The starting design is a 69-residue minibinder whose four helices sit against strands and loops of its target, a YdhG-like domain-containing protein from Nitrospira.

Starting design: ERMMTKKEFIEEFGEDLFEHFKENIKLAVEKYKDKDKVIKILKKGQSPMGESEGALLLLIQVMLDIWNN

Target: MKRKQAIPKIVDDYLAGFPHAVQASLRKIRATIKRAAPGAKESISYGIPTFTLNGPLIYFAGFNAHIGIYPITATLRRQFLKELSEYLSGKATAKFRLGQPIPYTLIEQIVRFRVKENVVEANKMKMARAQKKGRRYGQENHCKK

All structures and binding outcomes here come from computation, and none has been measured.

The binder's first helix makes backbone hydrogen bonds with the target loop from Lys91 to Thr93. Its second helix runs past target Phe63, Tyr70 and Ile48, and its third reaches target Ser45, Thr52 and Tyr59. The second, third and fourth helices all meet target Tyr46. Each design below mutates the binder and is compared with the reference, meaning the best design so far.

What happens with aspartate in place of Leu59, in the fourth helix?

Result: The mutation is predicted to be severely damaging. Leu59 rests against target Tyr46, whereas the aspartate design has no reliably modelled pose. A charged group probably makes a poor substitute for hydrocarbon beside that ring. The starting design remains the reference.

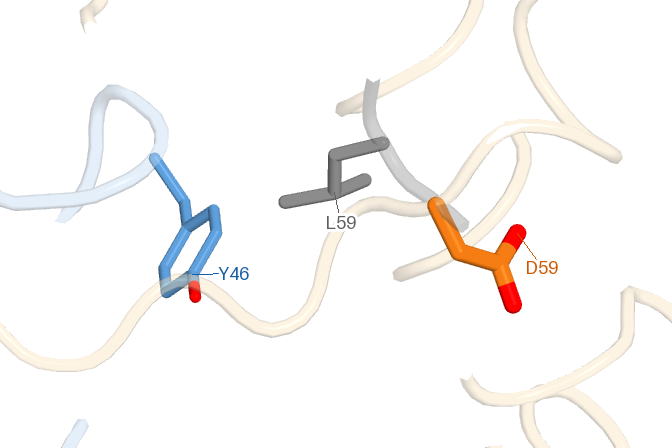
Aspartate in place of Leu59 near target Tyr46, with the old side chain gray, the new one orange and the target blue. The close-ups each come from a single predicted structure, whose polar contacts are dashed; the text counts only contacts that most of the models share.

How does the design fare with tryptophan in place of Phe21, in the second helix?

Result: This is predicted to be damaging. Phe21 lies against target Tyr46 and Ile48. The larger ring may not fit there, but the model cannot place this design confidently, so its contacts are unknown. Phe21 stays.

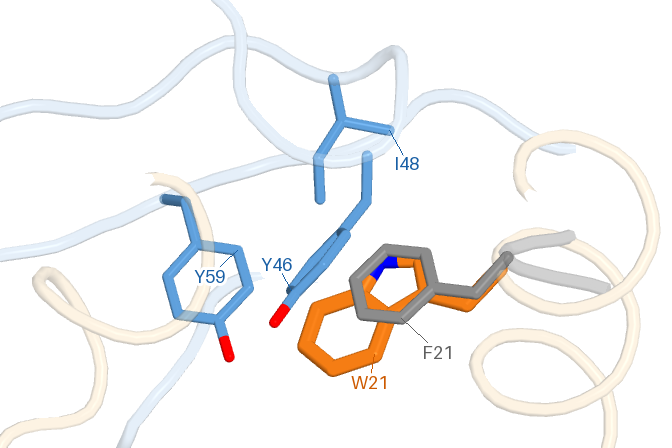
Tryptophan in place of Phe21, with target Tyr46, Ile48 and Tyr59.

What about valine in place of His20, also in the second helix?

Result: Valine is predicted to be highly advantageous. Histidine touches target Ile48, while valine settles against target Phe63, and the backbone of binder Gly45 gains a hydrogen bond to target Tyr46. A compact nonpolar side chain seems to suit this hydrophobic patch better than a polar ring. This design becomes the reference.

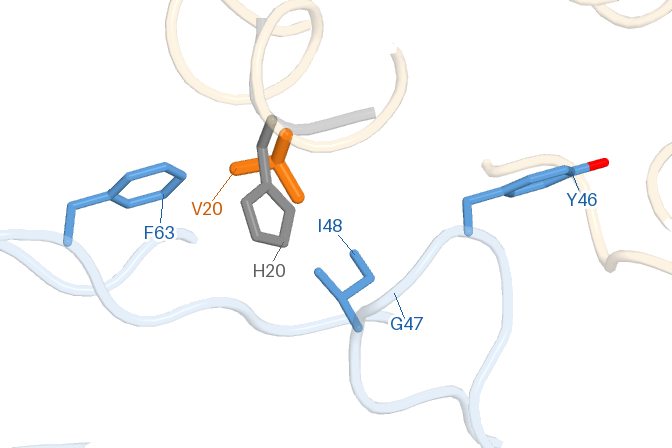
Valine in place of His20, with target Tyr46, Gly47, Ile48 and Phe63.

What follows from phenylalanine in place of Leu42, in the third helix?

Result: The change is predicted to be very damaging. Both side chains touch target Tyr46, but the backbone hydrogen bonds to it from binder positions 42 and 45 disappear. The bulkier ring may disturb the local fit, despite new contacts from binder Asn24 and Met49. Leu42 is kept.

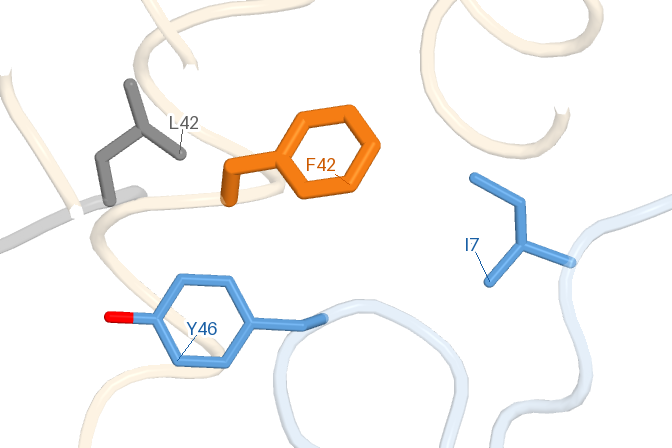
Phenylalanine in place of Leu42, with target Ile7 and Tyr46.

What if the first helix carries glutamine in place of Glu11 and leucine in place of Phe13?

Result: Together they are predicted to be strongly damaging. Position 11 keeps its backbone hydrogen bond with target Lys91. Leu13 still touches target Tyr70 and its backbone bonds to target Thr93, but it lacks phenylalanine's contact with target Ala92. That lost packing may matter, though neither mutation can be blamed separately. Neither is kept.

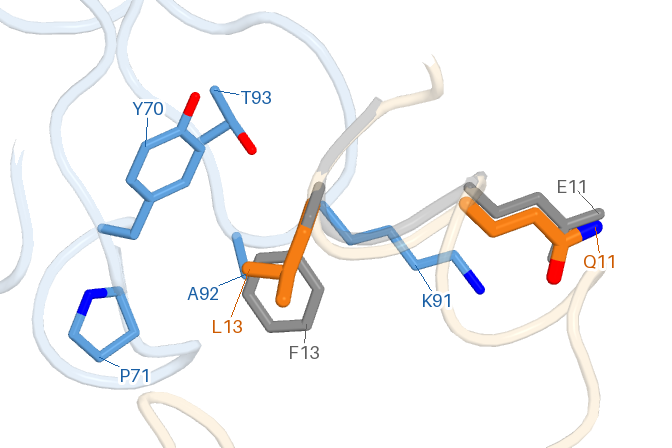
Glutamine in place of Glu11 and leucine in place of Phe13, with target Tyr70 and Lys91 to Thr93.

What does asparagine in place of Pro48 do in the third helix?

Result: It is predicted to be strongly advantageous. Proline leans on target Tyr59, whereas asparagine hydrogen-bonds to target Ser45 and touches target Thr52. Binder Met49 also gains contact with target Ser45, although some contacts elsewhere are lost. A small amide plausibly suits these hydroxyl-bearing strand residues, and removing proline may free the backbone. The reference now carries Val20 and Asn48.

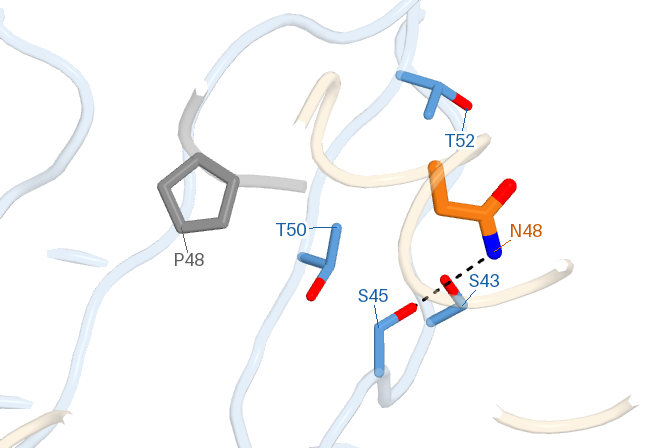
Asparagine in place of Pro48, with target Ser43, Ser45, Thr50 and Thr52, and the old binder laid onto the new pose.

How does leucine in place of Phe21 combine with phenylalanine in place of Leu42?

Result: The pair is predicted to be very damaging. Both positions keep their contacts with target Tyr46, and position 21 still meets target Ile48, so the direct contacts explain little. Elsewhere, binder Met49 loses target Ile48 and binder Asn24 loses target Gly47. Phe42 is unfavorable alone in an earlier reference, but the share of Leu21 is unknown. The reference stands.

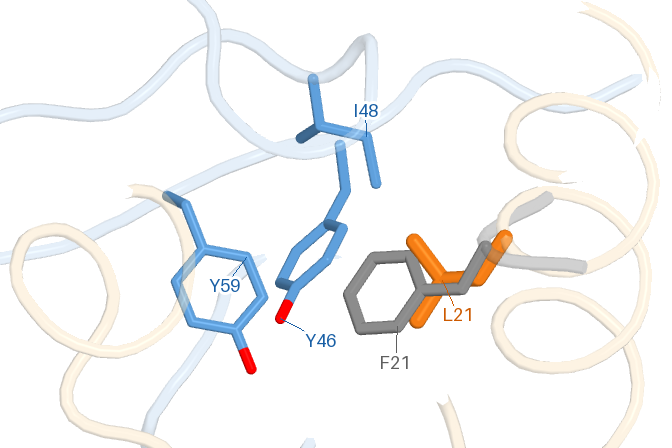
Leucine in place of Phe21, with target Tyr46, Ile48 and Tyr59.

What comes of leucine in place of Glu11, together with tyrosine in place of Leu17 in the second helix?

Result: This design is predicted to be severely damaging. Leu11 adds packing against target Lys91. Where Leu17 touches target Tyr70, tyrosine reaches target Ile48, Tyr59 and Phe63 and hydrogen-bonds to the backbone of target Ala61 and Gly68. However, binder Glu12 loses its bond to target Thr93, and binder Phe13 leaves target Ala92. The gains may come at the first helix's expense, and both mutations are dropped.

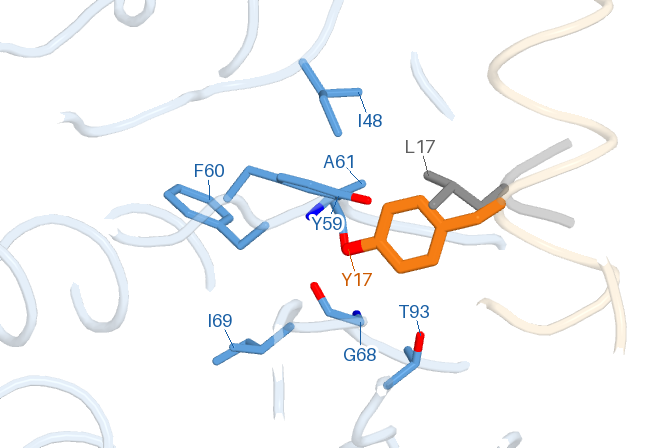
Tyrosine in place of Leu17, with target Ile48, Tyr59, Ala61, Gly68 and Thr93.

What is the effect of valine in place of Asp16, in the second helix?

Result: Here valine is predicted to be highly damaging. Aspartate forms a salt bridge with target Lys95, hydrogen-bonds to target His66 and touches target Phe63. Valine meets only target Tyr70, the binder shifts, and its first helix loses backbone bonds to target Lys91 and Ala92. The carboxylate appears to hold the binder in register, and Asp16 stays.

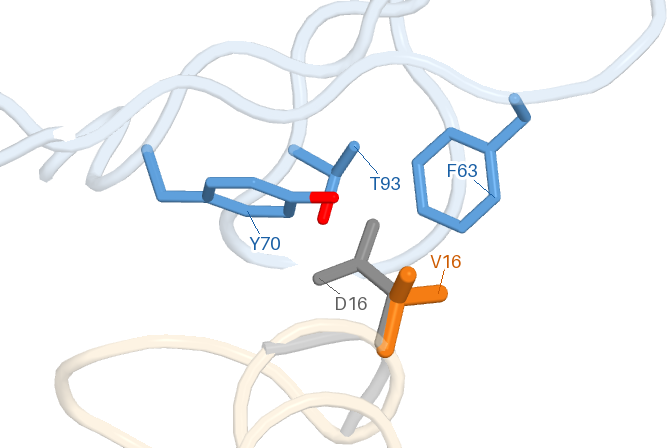
Valine in place of Asp16, with target Phe63, Tyr70 and Thr93, and the old binder laid onto the new pose.

How does glycine in place of Leu42 fare?

Result: Removing the side chain is predicted to be severely damaging. No dependable pose emerges. Glycine cannot supply leucine's packing against target Tyr46, and it may also loosen the helix. With phenylalanine also unfavorable, this site seems to need a particular size. Leucine remains.

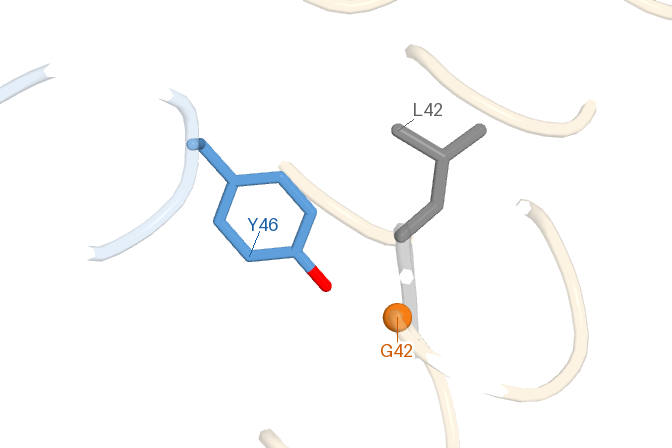
Glycine in place of Leu42, with target Tyr46.

What happens with tyrosine in place of Glu51, in a binder loop?

Result: Tyrosine is predicted to be tolerated, with little net change. It trades glutamate's hydrogen bond to target Tyr59 for a hydrogen bond and packing with target Tyr46. Binder Leu42 loses its backbone bond to that same residue, so gains and losses may cancel. The reference is unchanged.

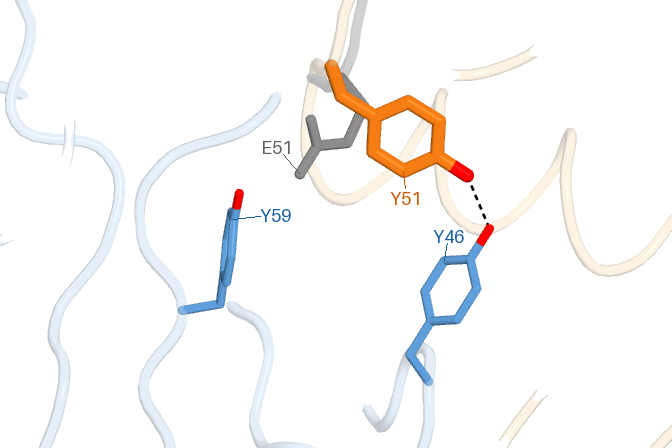
Tyrosine in place of Glu51, with target Tyr46 and Tyr59.

What about methionine in place of Asp16?

Result: This mutation is predicted to be very damaging. The binder's placement becomes uncertain. Methionine cannot reproduce aspartate's polar links to target His66 and Lys95, and the similar outcome with valine suggests that this chemistry is what matters. Asp16 is retained.

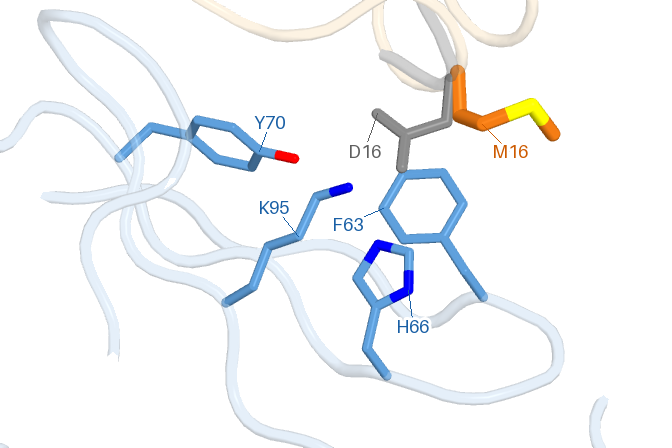
Methionine in place of Asp16, laid onto the earlier pose, with target Phe63, His66, Tyr70 and Lys95.

What if isoleucine in place of Gln46, in the third helix, accompanies aspartate in place of Glu51?

Result: The combination is predicted to be tolerated, about level with the reference. Binder position 46 exchanges a backbone hydrogen bond to target Tyr46 for packing against it. The shorter acid at 51 preserves the hydrogen bond to target Tyr59. Keeping the same partners may explain the even outcome, and neither mutation is adopted.

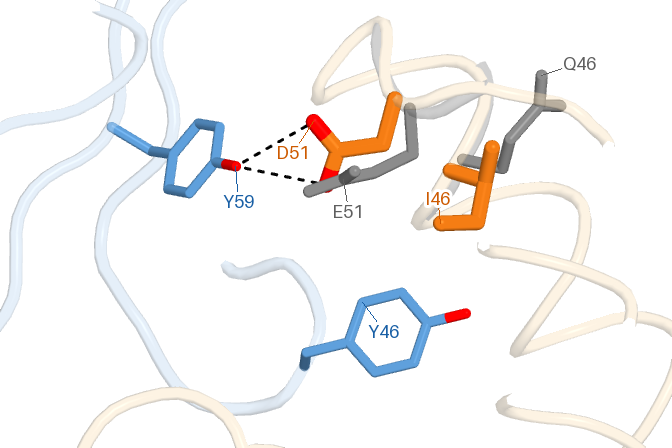
Isoleucine in place of Gln46 and aspartate in place of Glu51, with target Tyr46 and Tyr59.

What does phenylalanine in place of Gln46 do?

Result: It is predicted to be tolerated, making essentially no difference. Either residue hydrogen-bonds to target Tyr46 through its backbone, which probably explains why the side chain matters little. The reference keeps Gln46.

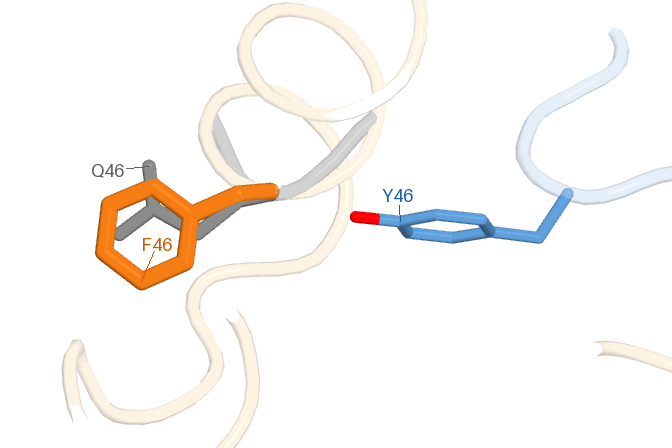
Phenylalanine in place of binder Gln46, with target Tyr46.

How does tyrosine in place of Leu17 fare by itself?

Result: Alone, it is predicted to be strongly damaging. The ring again gives up target Tyr70 and bonds to the backbone of target Ala61 and Gly68. The first helix again loses contacts with target Ala92 and Thr93, and binder Asp16 loses its salt bridge to target Lys95. Making room for tyrosine apparently costs more than its new contacts return. Leu17 stays.

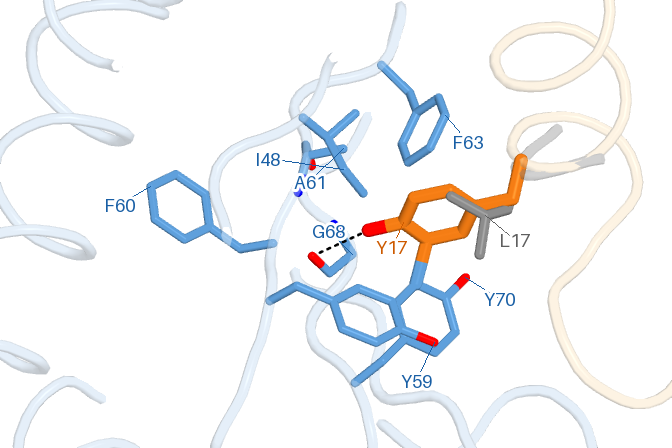
Tyrosine in place of Leu17, with target Ile48, Ala61, Phe63, Gly68 and Tyr70.

What follows from glutamate in place of Asp36, in the third helix?

Result: The swap is predicted to be tolerated, with no clear gain. Neither residue has a lasting contact with the target and the charge is unchanged, which fits the outcome, although binder Glu12 loses its packing against target Ala92. The mutation is not carried forward.

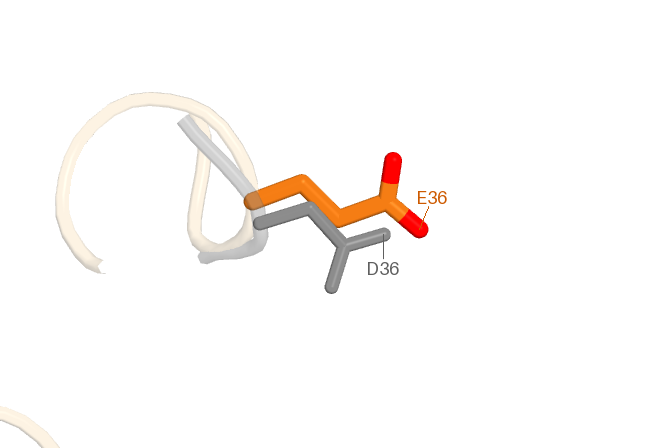
Glutamate in place of Asp36, with no target residue near enough to draw.

What happens with tryptophan in place of Asn48?

Result: Tryptophan is predicted to be highly damaging. It lies against target Tyr46, Tyr59 and Tyr70 but gives up asparagine's hydrogen bond to target Ser45. Neighboring binder Met49 also loses target Ser45, Ile48 and Tyr59, suggesting that the large ring displaces it. Asn48 remains.

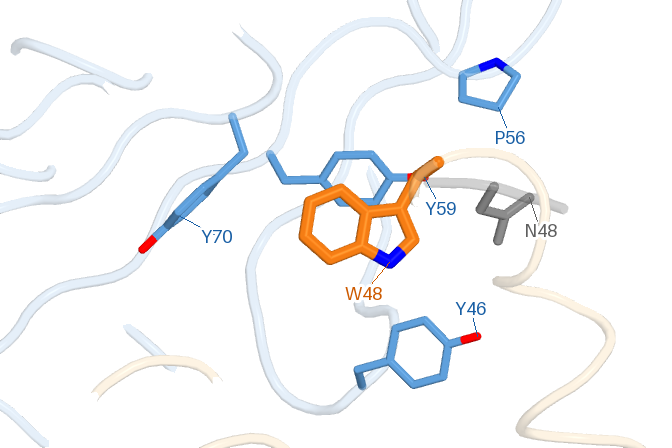
Tryptophan in place of Asn48, with target Tyr46, Pro56, Tyr59 and Tyr70, and the old binder laid onto the new pose.

What comes of two loop mutations, methionine in place of Gly14 and isoleucine in place of Glu51?

Result: Jointly they are predicted to be severely damaging. The model finds no trustworthy arrangement of the complex. Gly14 has no steady target contact but may permit the turn between the first two helices, while isoleucine cannot make glutamate's side-chain bond to target Tyr59. Their effects cannot be separated, and both are set aside.

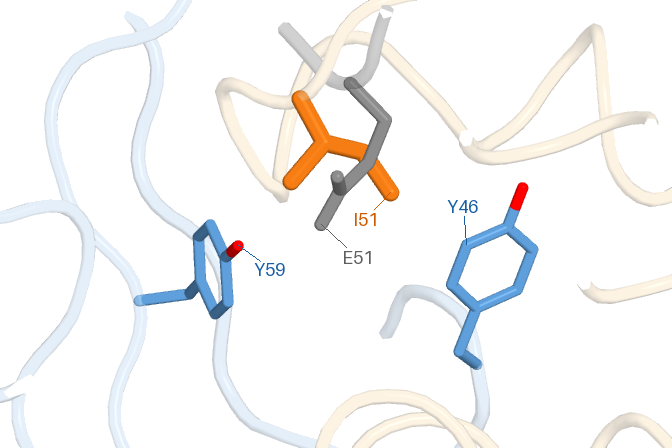
Isoleucine in place of Glu51, laid onto the earlier pose, with target Tyr46 and Tyr59.

How does methionine in place of Glu12, in the first helix, combine with leucine in place of Glu51?

Result: The pair is predicted to be advantageous. Met12 keeps the backbone bonds to target Lys91, Ala92 and Thr93 and adds packing against that lysine. Leu51 exchanges the hydrogen bond to target Tyr59 for contact with target Tyr46, which also gains binder Ile25 but loses its bond from binder Gln46. Added nonpolar contact may explain the gain, though neither mutation can take the credit alone. Both enter the reference.

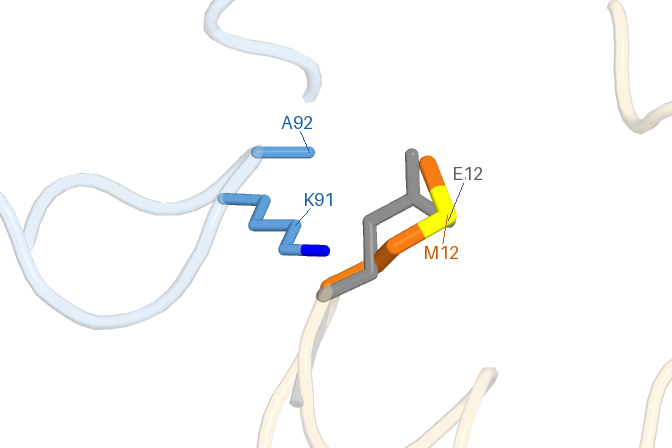
Methionine in place of Glu12, with target Lys91 and Ala92.

This design is the best overall. It carries Met12, Val20, Asn48 and Leu51, has a confidently modelled interface, and is predicted to bind far better than the starting design.

Final design: ERMMTKKEFIEMFGEDLFEVFKENIKLAVEKYKDKDKVIKILKKGQSNMGLSEGALLLLIQVMLDIWNN

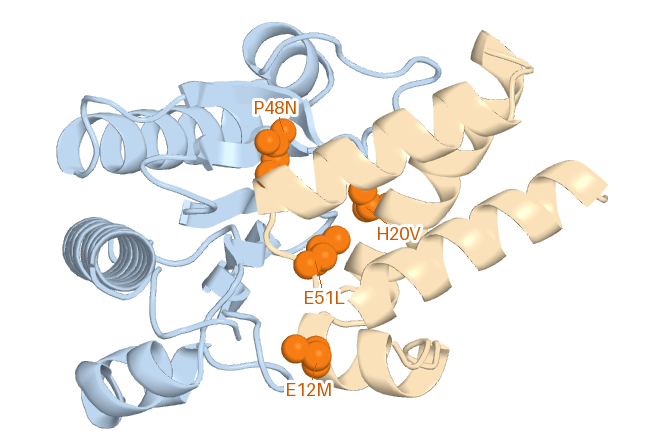
The whole final complex, with the target pale blue, the binder pale orange and side chains that differ from the start as orange spheres.

The predictions favor a binder that surrounds target Tyr46 with well-fitted nonpolar side chains, chiefly Phe21, Leu42 and Leu59, joined by Ile25 and Leu51. They also favor compact hydrophobic residues along the second helix, with Leu17 against target Tyr70 and Val20 against target Phe63. Short polar side chains are preferred where the target offers partners: binder Asp16 for target His66 and Lys95, and binder Asn48 for target Ser45. Binder positions 11 to 13 hold the target's Lys91 to Thr93 loop through backbone bonds and packing.

Binder positions 36 and 46 accept the changes tried, and position 51 accepts several kinds of side chain. The predictions argue against aspartate at binder position 59, nonpolar residues at 16, glycine at 42, and larger aromatic rings at 17, 21, 42 or 48, even where those rings add contacts of their own.